A lysine projects from one helix of the target, an HTH iclR-type domain-containing protein from Bacillota, and in the starting complex it meets two acidic side chains and a serine of the binder, a 120-residue nanobody. All structures and outcomes here are computational predictions, not experimental measurements.

Target: MKLTPAKLRYLLTIAALEKTGDGIRCIDIAVQLGVSRASACRMLSAFAGEGILSQEPDRTVRLTEAGRRMAQGYEDRFGQLYPFFHETLELSPYDARECAMALCASLSQGSMTALCESLDMKAGLPGC

Starting nanobody: QVQLQESGGGSVQAGGSLRLSCVASGSIDNFFSMDWYRQAPGKQRELVAGITFLEIILYGDFVKGRFTISRDNAKNTVYLQMDSLKPEDTAVYYCAAEPFPGRSRRAPYWGHGTQVTVSS

Co-folded model of the target and the binder:
Amino acid sequence: MKLTPAKLRYLLTIAALEKTGDGIRCIDIAVQLGVSRASACRMLSAFAGEGILSQEPDRTVRLTEAGRRMAQGYEDRFGQLYPFFHETLELSPYDARECAMALCASLSQGSMTALCESLDMKAGLPGC
Amino acid sequence: QVQLQESGGGSVQAGGSLRLSCVASGSIDNFFSMDWYRQAPGKQRELVAGITFLEIILYGDFVKGRFTISRDNAKNTVYLQMDSLKPEDTAVYYCAAEPFPGRSRRAPYWGHGTQVTVSS
């Protein structure tokens, strides 16, 4: 499955909702993302078919180990990119988030690593 | 370093309302999430509510629609509106700011807490 910014938003939303410990349903995702329940169900089914989610008997979903590692990887990349756009380039929080999401979704892992290391060196980002 | 200061706690009778505030010393836009936790004596600390950087709002099961989290980025403040309070809501309420995980470190930043006491 090709990762898009929209698919990344689904993945990160699922990871965030797991923080409560409750089961996650299509409607929970649909409400958070402002999409139809049908669209959310189709995406969750696609993630399940790729081994990113497992479906539970009560029609809830949860991240698999592989899905959780994938989400964590993108969260780490986003955390490195967002400060550059927001703090160094002084974009609004909304624009900085959108730029960081687009790059997280579009770049190869190798390109992301090289970019983040270059940004840490040039920008002097907090926490590096 | 970020500092978090809670306020708005106090004593109220069951069925009453309180509004907690958490003021951060820096921009709350710089955190992965801003959360409220609570801890009653002898109990484990538990998540009450959170707002992530994607504006995803989370509530603990026990909230059952009674509490509302919100934020005002211009004031670097996160709020917890607590309605229909019950004696079991009695606890110290803590504000937490979670750093972005891509920074390879990081325990949340915690405020000092504010006491909420609900009497029957």
């Amino acid at each position: 499955m090709k990762l898009t910014p929209a698919k990344l938003r689904y993945l990160l939303t699922i990871a965030a909702l797991e923080k409560t410990g409750d089961g996650i349903r299509c409607i929970d995702i649909a409400v958070q993302l402002g999409v139809s329940r049908a669209s959310a169900c189709r995406m969750l089914s696609a993630f399940a078919g790729e081994g990113i989610l497992s479906q539970e008997p009560d029609r809830t979903v949860r991240l698999t180990e592989a899905g959780r590692r994938m989400a964590q990887g993108y969260e780490d990349r986003f955390g490195q990119l967002y400060p550059f756009f927001h703090e160094t380039l002084e974009l609004s929080p909304y624009d900085a988030r959108e730029c960081a999401m687009a790059l997280c979704a579009s770049l190869s892992q190798g390109s992301m690593t090289a970019l983040c290391e270059s940004l840490d060196m040039k920008a002097g980002l907090p926490g590096c | 370093q970020v500092q978090l200061q809670e306020s708005g706690g106090g004593s109220v009778q069951a069925g009453g309302s309180l509004r907690l505030s958490c003021v951060a010393s820096g921009s709350i836009d710089n955190f992965f999430s801003m959360d409220w936790y609570r801890q009653a004596p002898g109990k484990q600390r538990e998540l009450v509510a959170g707002i992530t950087f994607l504006e995803i709002i989370l509530y603990g099961d026990f909230v059952k629609g009674r509490f509302t989290i919100s934020r005002d980025n211009a004031k670097n403040t996160v709020y917890l509106q607590m309605d229909s309070l019950k004696p079991e809501d009695t606890a110290v309420y803590y504000c937490a700011a979670e750093p972005f995980p891509g920074r390879s470190r990081r325990a949340p930043y915690w405020g000092h807490g504010t006491q909420v006491t609900v009497s029957s």

Numbering runs sequentially along each chain, not by an antibody scheme. Each variant is made from, and compared with, the best design so far, called the working design.

## Tyrosine at 56

Problem: What does I56→Y do in the binder's CDR2?

Solution: The variant is far less likely to bind, by the model. I56 rests against target T13, A16 and Q32, whereas tyrosine yields no reliable pose. The ring is probably too bulky, and isoleucine stays.

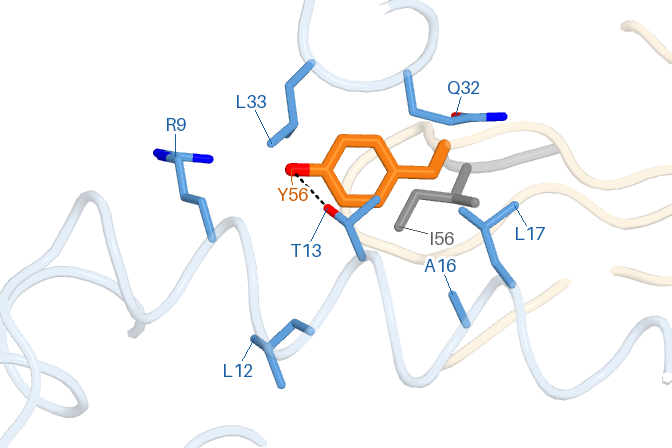
I56→Y near target T13, A16 and Q32, with the old side chain gray, the new one orange and target residues blue. Dashes in these pictures mark polar contacts in a single prediction; the description keeps to bonds found in a majority of the models.

## Valine at 29

Problem: How does D29→V in CDR1 fare?

Solution: Computed binding is essentially unchanged. D29 has a backbone hydrogen bond with target Y82 and touches P93. Valine keeps neither, while binder P101 picks up target Q72. Those D29 contacts seem dispensable, but the substitution is not adopted.

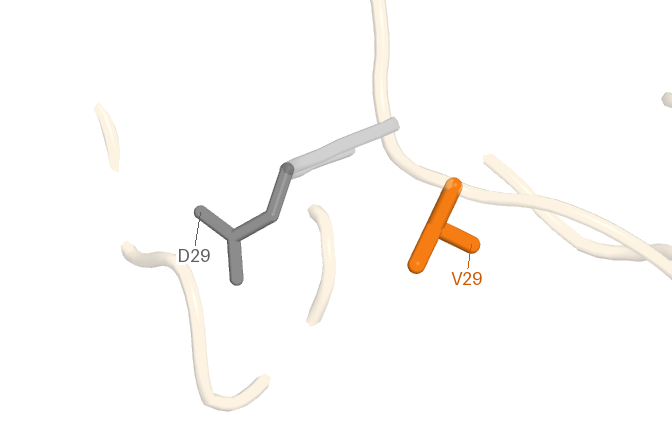
D29→V, with the old binder overlaid on the new pose and no target residue near enough to draw.

## Tyrosine at 53

Problem: What follows from F53→Y in CDR2?

Solution: It is predicted to stabilize the complex, and joins the working design. Both rings lie against target F78. A backbone hydrogen bond with target R97 disappears, as does binder P101's contact with target E75, so the contacts leave the gain unexplained.

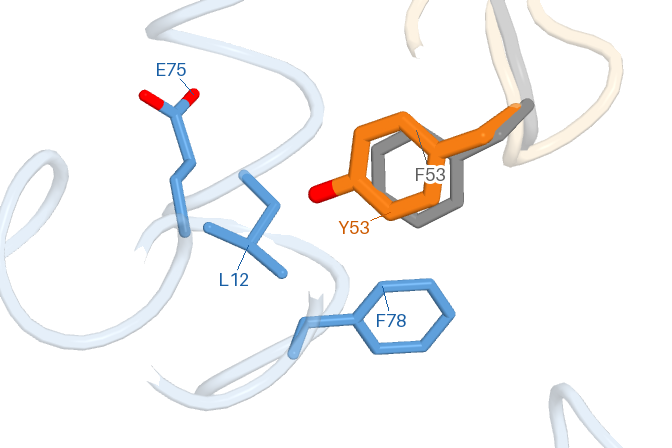
F53→Y beside target L12, E75 and F78.

## Tyrosine at 54

Problem: And L54→Y, next door in CDR2?

Solution: This is a much poorer predicted binder. Leucine makes a hydrophobic contact with target L12, but with tyrosine the model finds no convincing placement. A long, rigid ring may not fit here, and L54 remains.

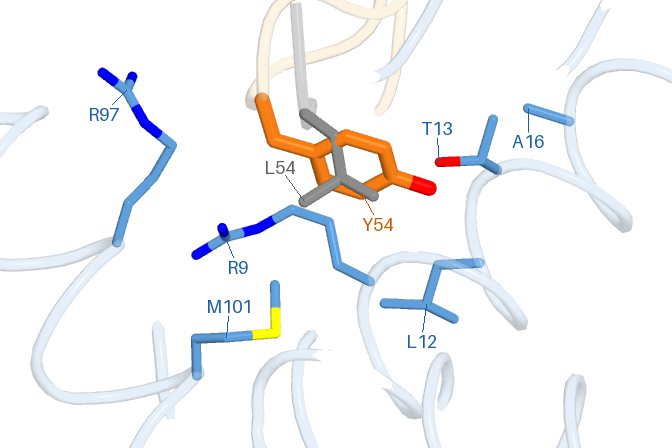
L54→Y among target L12, T13, R97 and M101.

## Leucine at 56

Problem: What happens with I56→L in CDR2?

Solution: Computed binding goes up, and L56 is carried forward. Leucine keeps target T13 and Q32 but leaves A16, while binder P101 gains target E75 and D76. Moving the branch one carbon outward preserves size and greasiness, and may let the binder settle more comfortably.

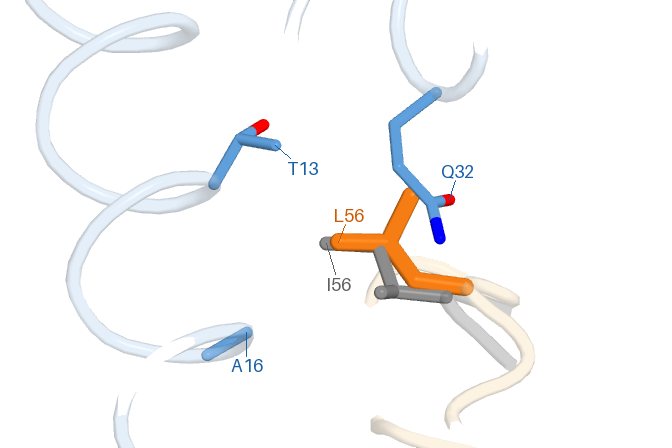
I56→L against target T13, A16 and Q32.

## Serine at 56

Problem: How does the complex respond to L56→S?

Solution: The variant is predicted to bind far worse. Leucine's packing on target T13 and Q32 gives way to an uncertain pose. Small, polar serine presumably cannot cover that surface, so leucine is retained.

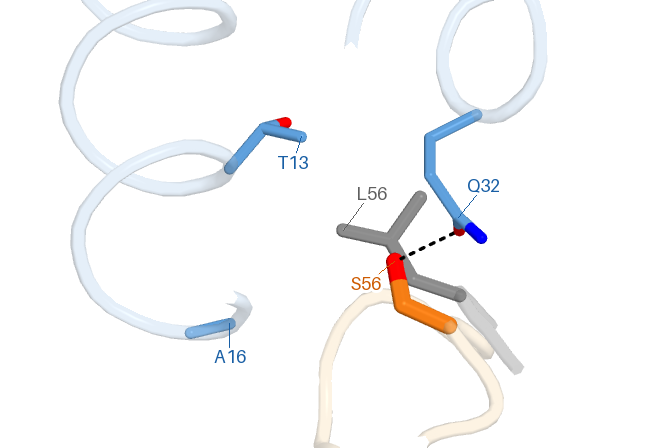
L56→S near target T13, A16 and Q32.

## Tryptophan at 59

Problem: What is the effect of Y59→W in CDR2?

Solution: Computed binding drops sharply, and Y59 stays. Tyrosine only grazes target T20 and D22, and tryptophan only T20. Elsewhere, binder D29 loses target Y82 and P93, and L54 replaces E55 in packing against target R97. The larger ring may disturb the binder's seating indirectly.

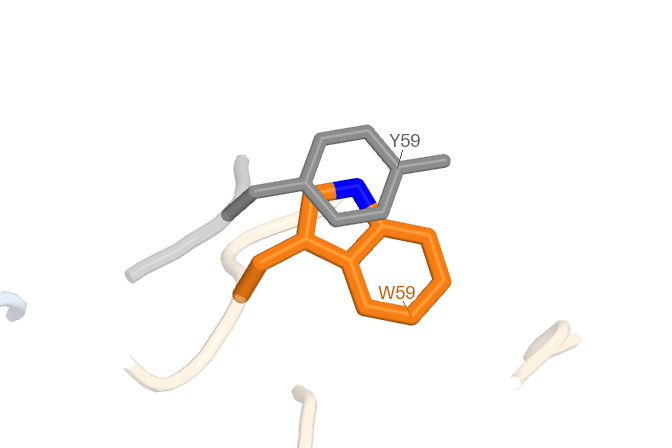
Y59→W, with no target residue close enough to show.

## Aspartate at 55

Problem: What comes of E55→D in CDR2?

Solution: By the model, binding becomes less likely, so E55 is kept. Glutamate both packs against target R97 and forms a salt bridge with it; aspartate keeps only the bridge. The shorter side chain may hold its charge in a less comfortable position.

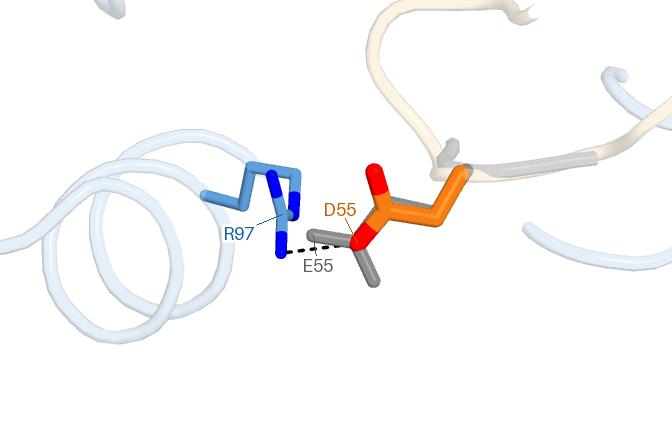
E55→D facing target R97.

## Arginine at 30

Problem: Where does N30→R in CDR1 lead?

Solution: It is predicted to destabilize the complex and is set aside. Asparagine's hydrogen bond to target H86 is exchanged for packing and a salt bridge with target E87. Binder D29 takes over H86, and binder D61 loses a backbone hydrogen bond with target D22. The new charge pair apparently does not repay the rearrangement.

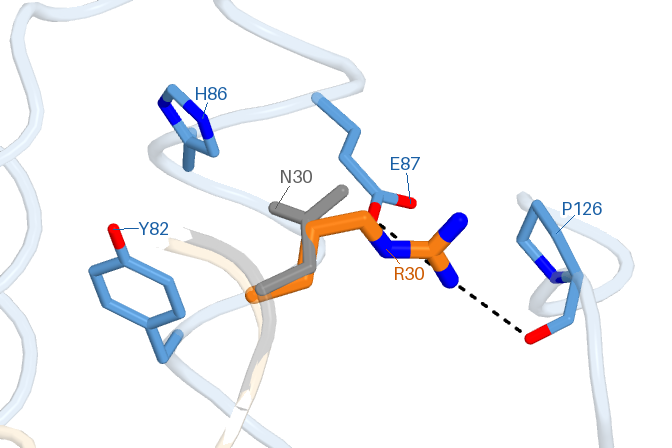
N30→R near target Y82, H86 and E87.

## Glycine at 55

Problem: What does E55→G change?

Solution: Predicted binding holds about level, and the working design keeps E55. Glycine gives up both the packing and the salt bridge with target R97, and binder P101 leaves target E75. The bridge thus looks optional, suggesting that aspartate introduces a strain that glycine avoids.

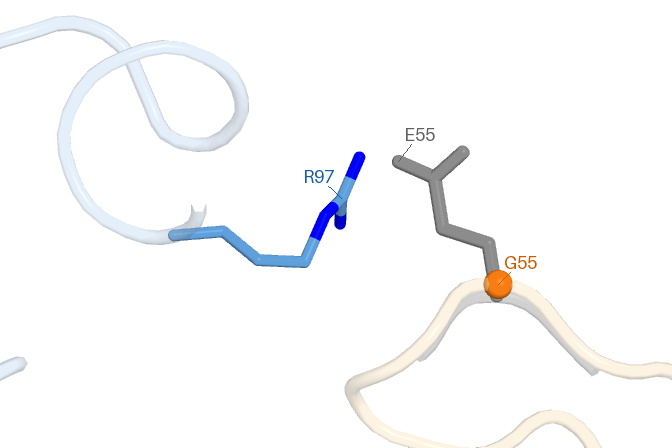
E55→G beside target R97.

## Tyrosine at 100

Problem: How does F100→Y in CDR3 turn out?

Solution: The variant is a better predicted binder and becomes the working design. Either ring covers target F78, G79 and Y82, and binder P101 loses target E75. The hydroxyl might suit a partly exposed edge, but no new contact accounts for the improvement.

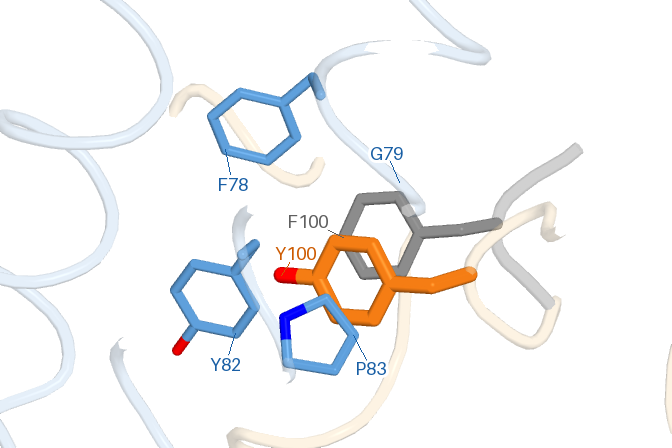
F100→Y against target F78, G79 and Y82.

## Lysine at 56

Problem: What results from L56→K?

Solution: Computed binding falls steeply. Leucine touches target T13, whereas the lysine variant has no dependable pose. Burying a charge there is probably costly, and L56 stays.

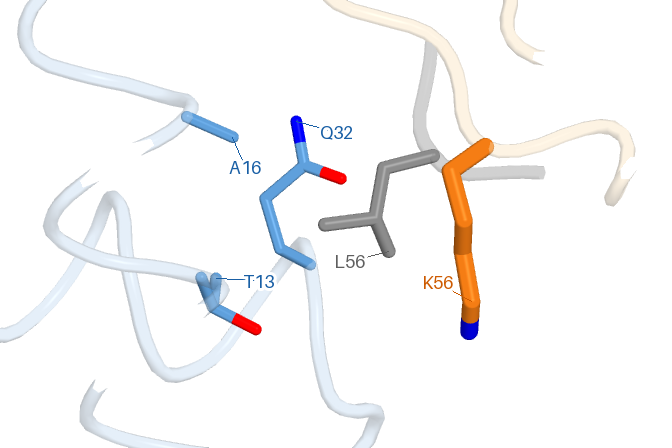
L56→K, overlaid on the earlier design's pose, near target T13, A16 and Q32.

## Aspartate at 103

Problem: What about the charge reversal R103→D in CDR3?

Solution: The variant is predicted to bind worse and is dropped. Arginine forms a salt bridge with target D120, while aspartate finds no lasting partner. Binder R105 also loses its bridges to target E75 and D76, and P101 leaves target G79. This acidic region plausibly prefers a positive loop.

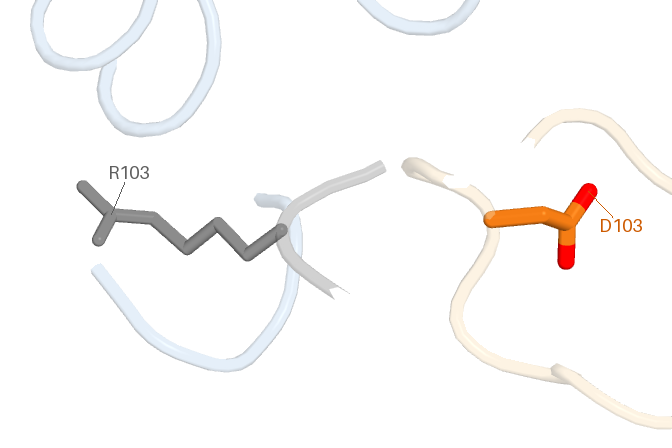
R103→D, with the old binder overlaid on the new pose and no target residue within drawing range.

## Arginine at 56

Problem: How does L56→R compare?

Solution: It is far less likely to bind, by the model, so leucine remains. In place of leucine's contact with target T13, no trustworthy pose emerges. Arginine is long and charged, and this spot appears to need a medium-sized aliphatic group.

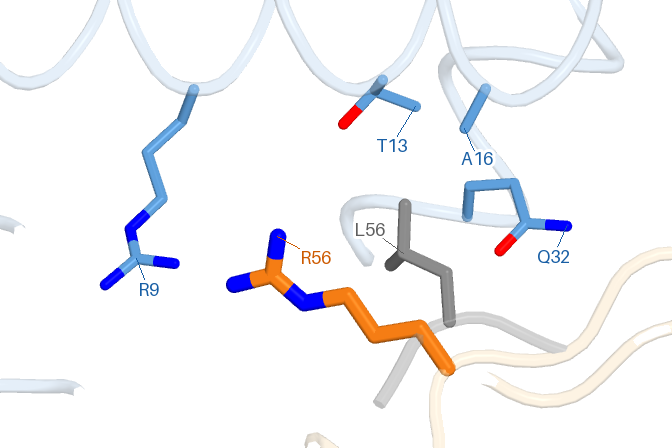
L56→R, overlaid on the earlier design's pose, near target R9, T13, A16 and Q32.

## Histidine at 54

Problem: What does L54→H bring to CDR2?

Solution: It is predicted to destabilize the complex greatly, and L54 is kept. The pose shifts, with histidine trading target L12 for F78 and a backbone hydrogen bond with R97. Binder Y53 gains target G79, but binder D29 loses Y82 and P93, and binder F32 loses E75. Like tyrosine, this polar ring seems a poor substitute for leucine.

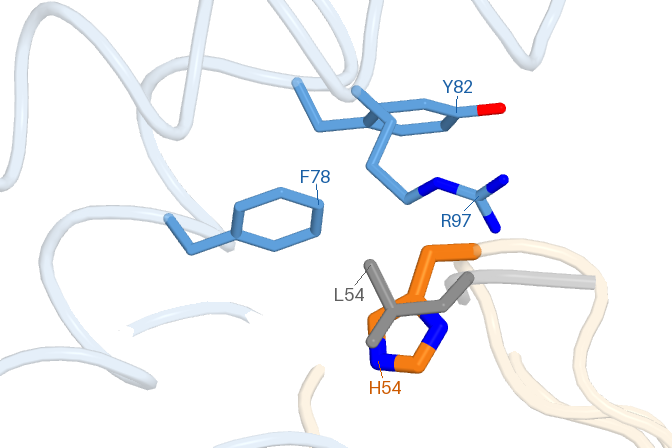
L54→H, with the old binder overlaid on the new pose, near target F78, Y82 and R97.

## What this target wants

The best design combines F53→Y, I56→L and F100→Y. It is predicted to bind far better than the start, with moderate confidence in its modeled interface.

Final nanobody: QVQLQESGGGSVQAGGSLRLSCVASGSIDNFFSMDWYRQAPGKQRELVAGITYLELILYGDFVKGRFTISRDNAKNTVYLQMDSLKPEDTAVYYCAAEPYPGRSRRAPYWGHGTQVTVSS

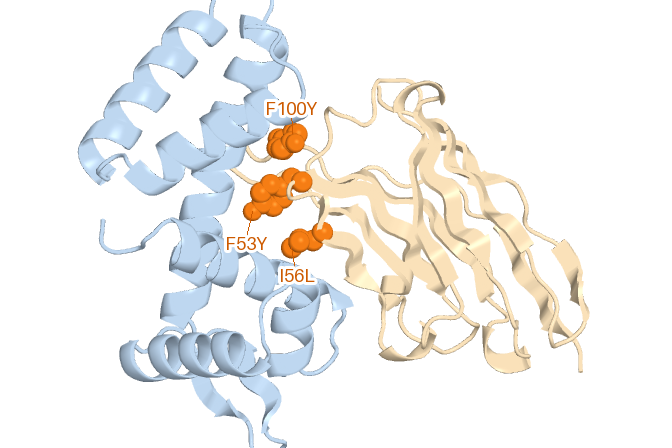
The whole final complex, with the target pale blue, the binder pale orange and side chains that differ from the start as orange spheres.

The predictions favor leucine at binder positions 54 and 56, against target L12 and T13, and tyrosine at 53 and 100, around target F78. They also favor a positive CDR3, where R103 pairs with target D120 and R105 with E75 and D76. The target's lysine, K19, is held by binder S33, D35 and E98 and flanked by L47 and L58, though no variant tests these positions.

Binder D29 and E55 look less essential than their contacts suggest. The predictions argue against polar rings at 54, bulky aromatic, small polar or positive side chains at 56, tryptophan at 59, arginine at 30, and aspartate at 55 or 103.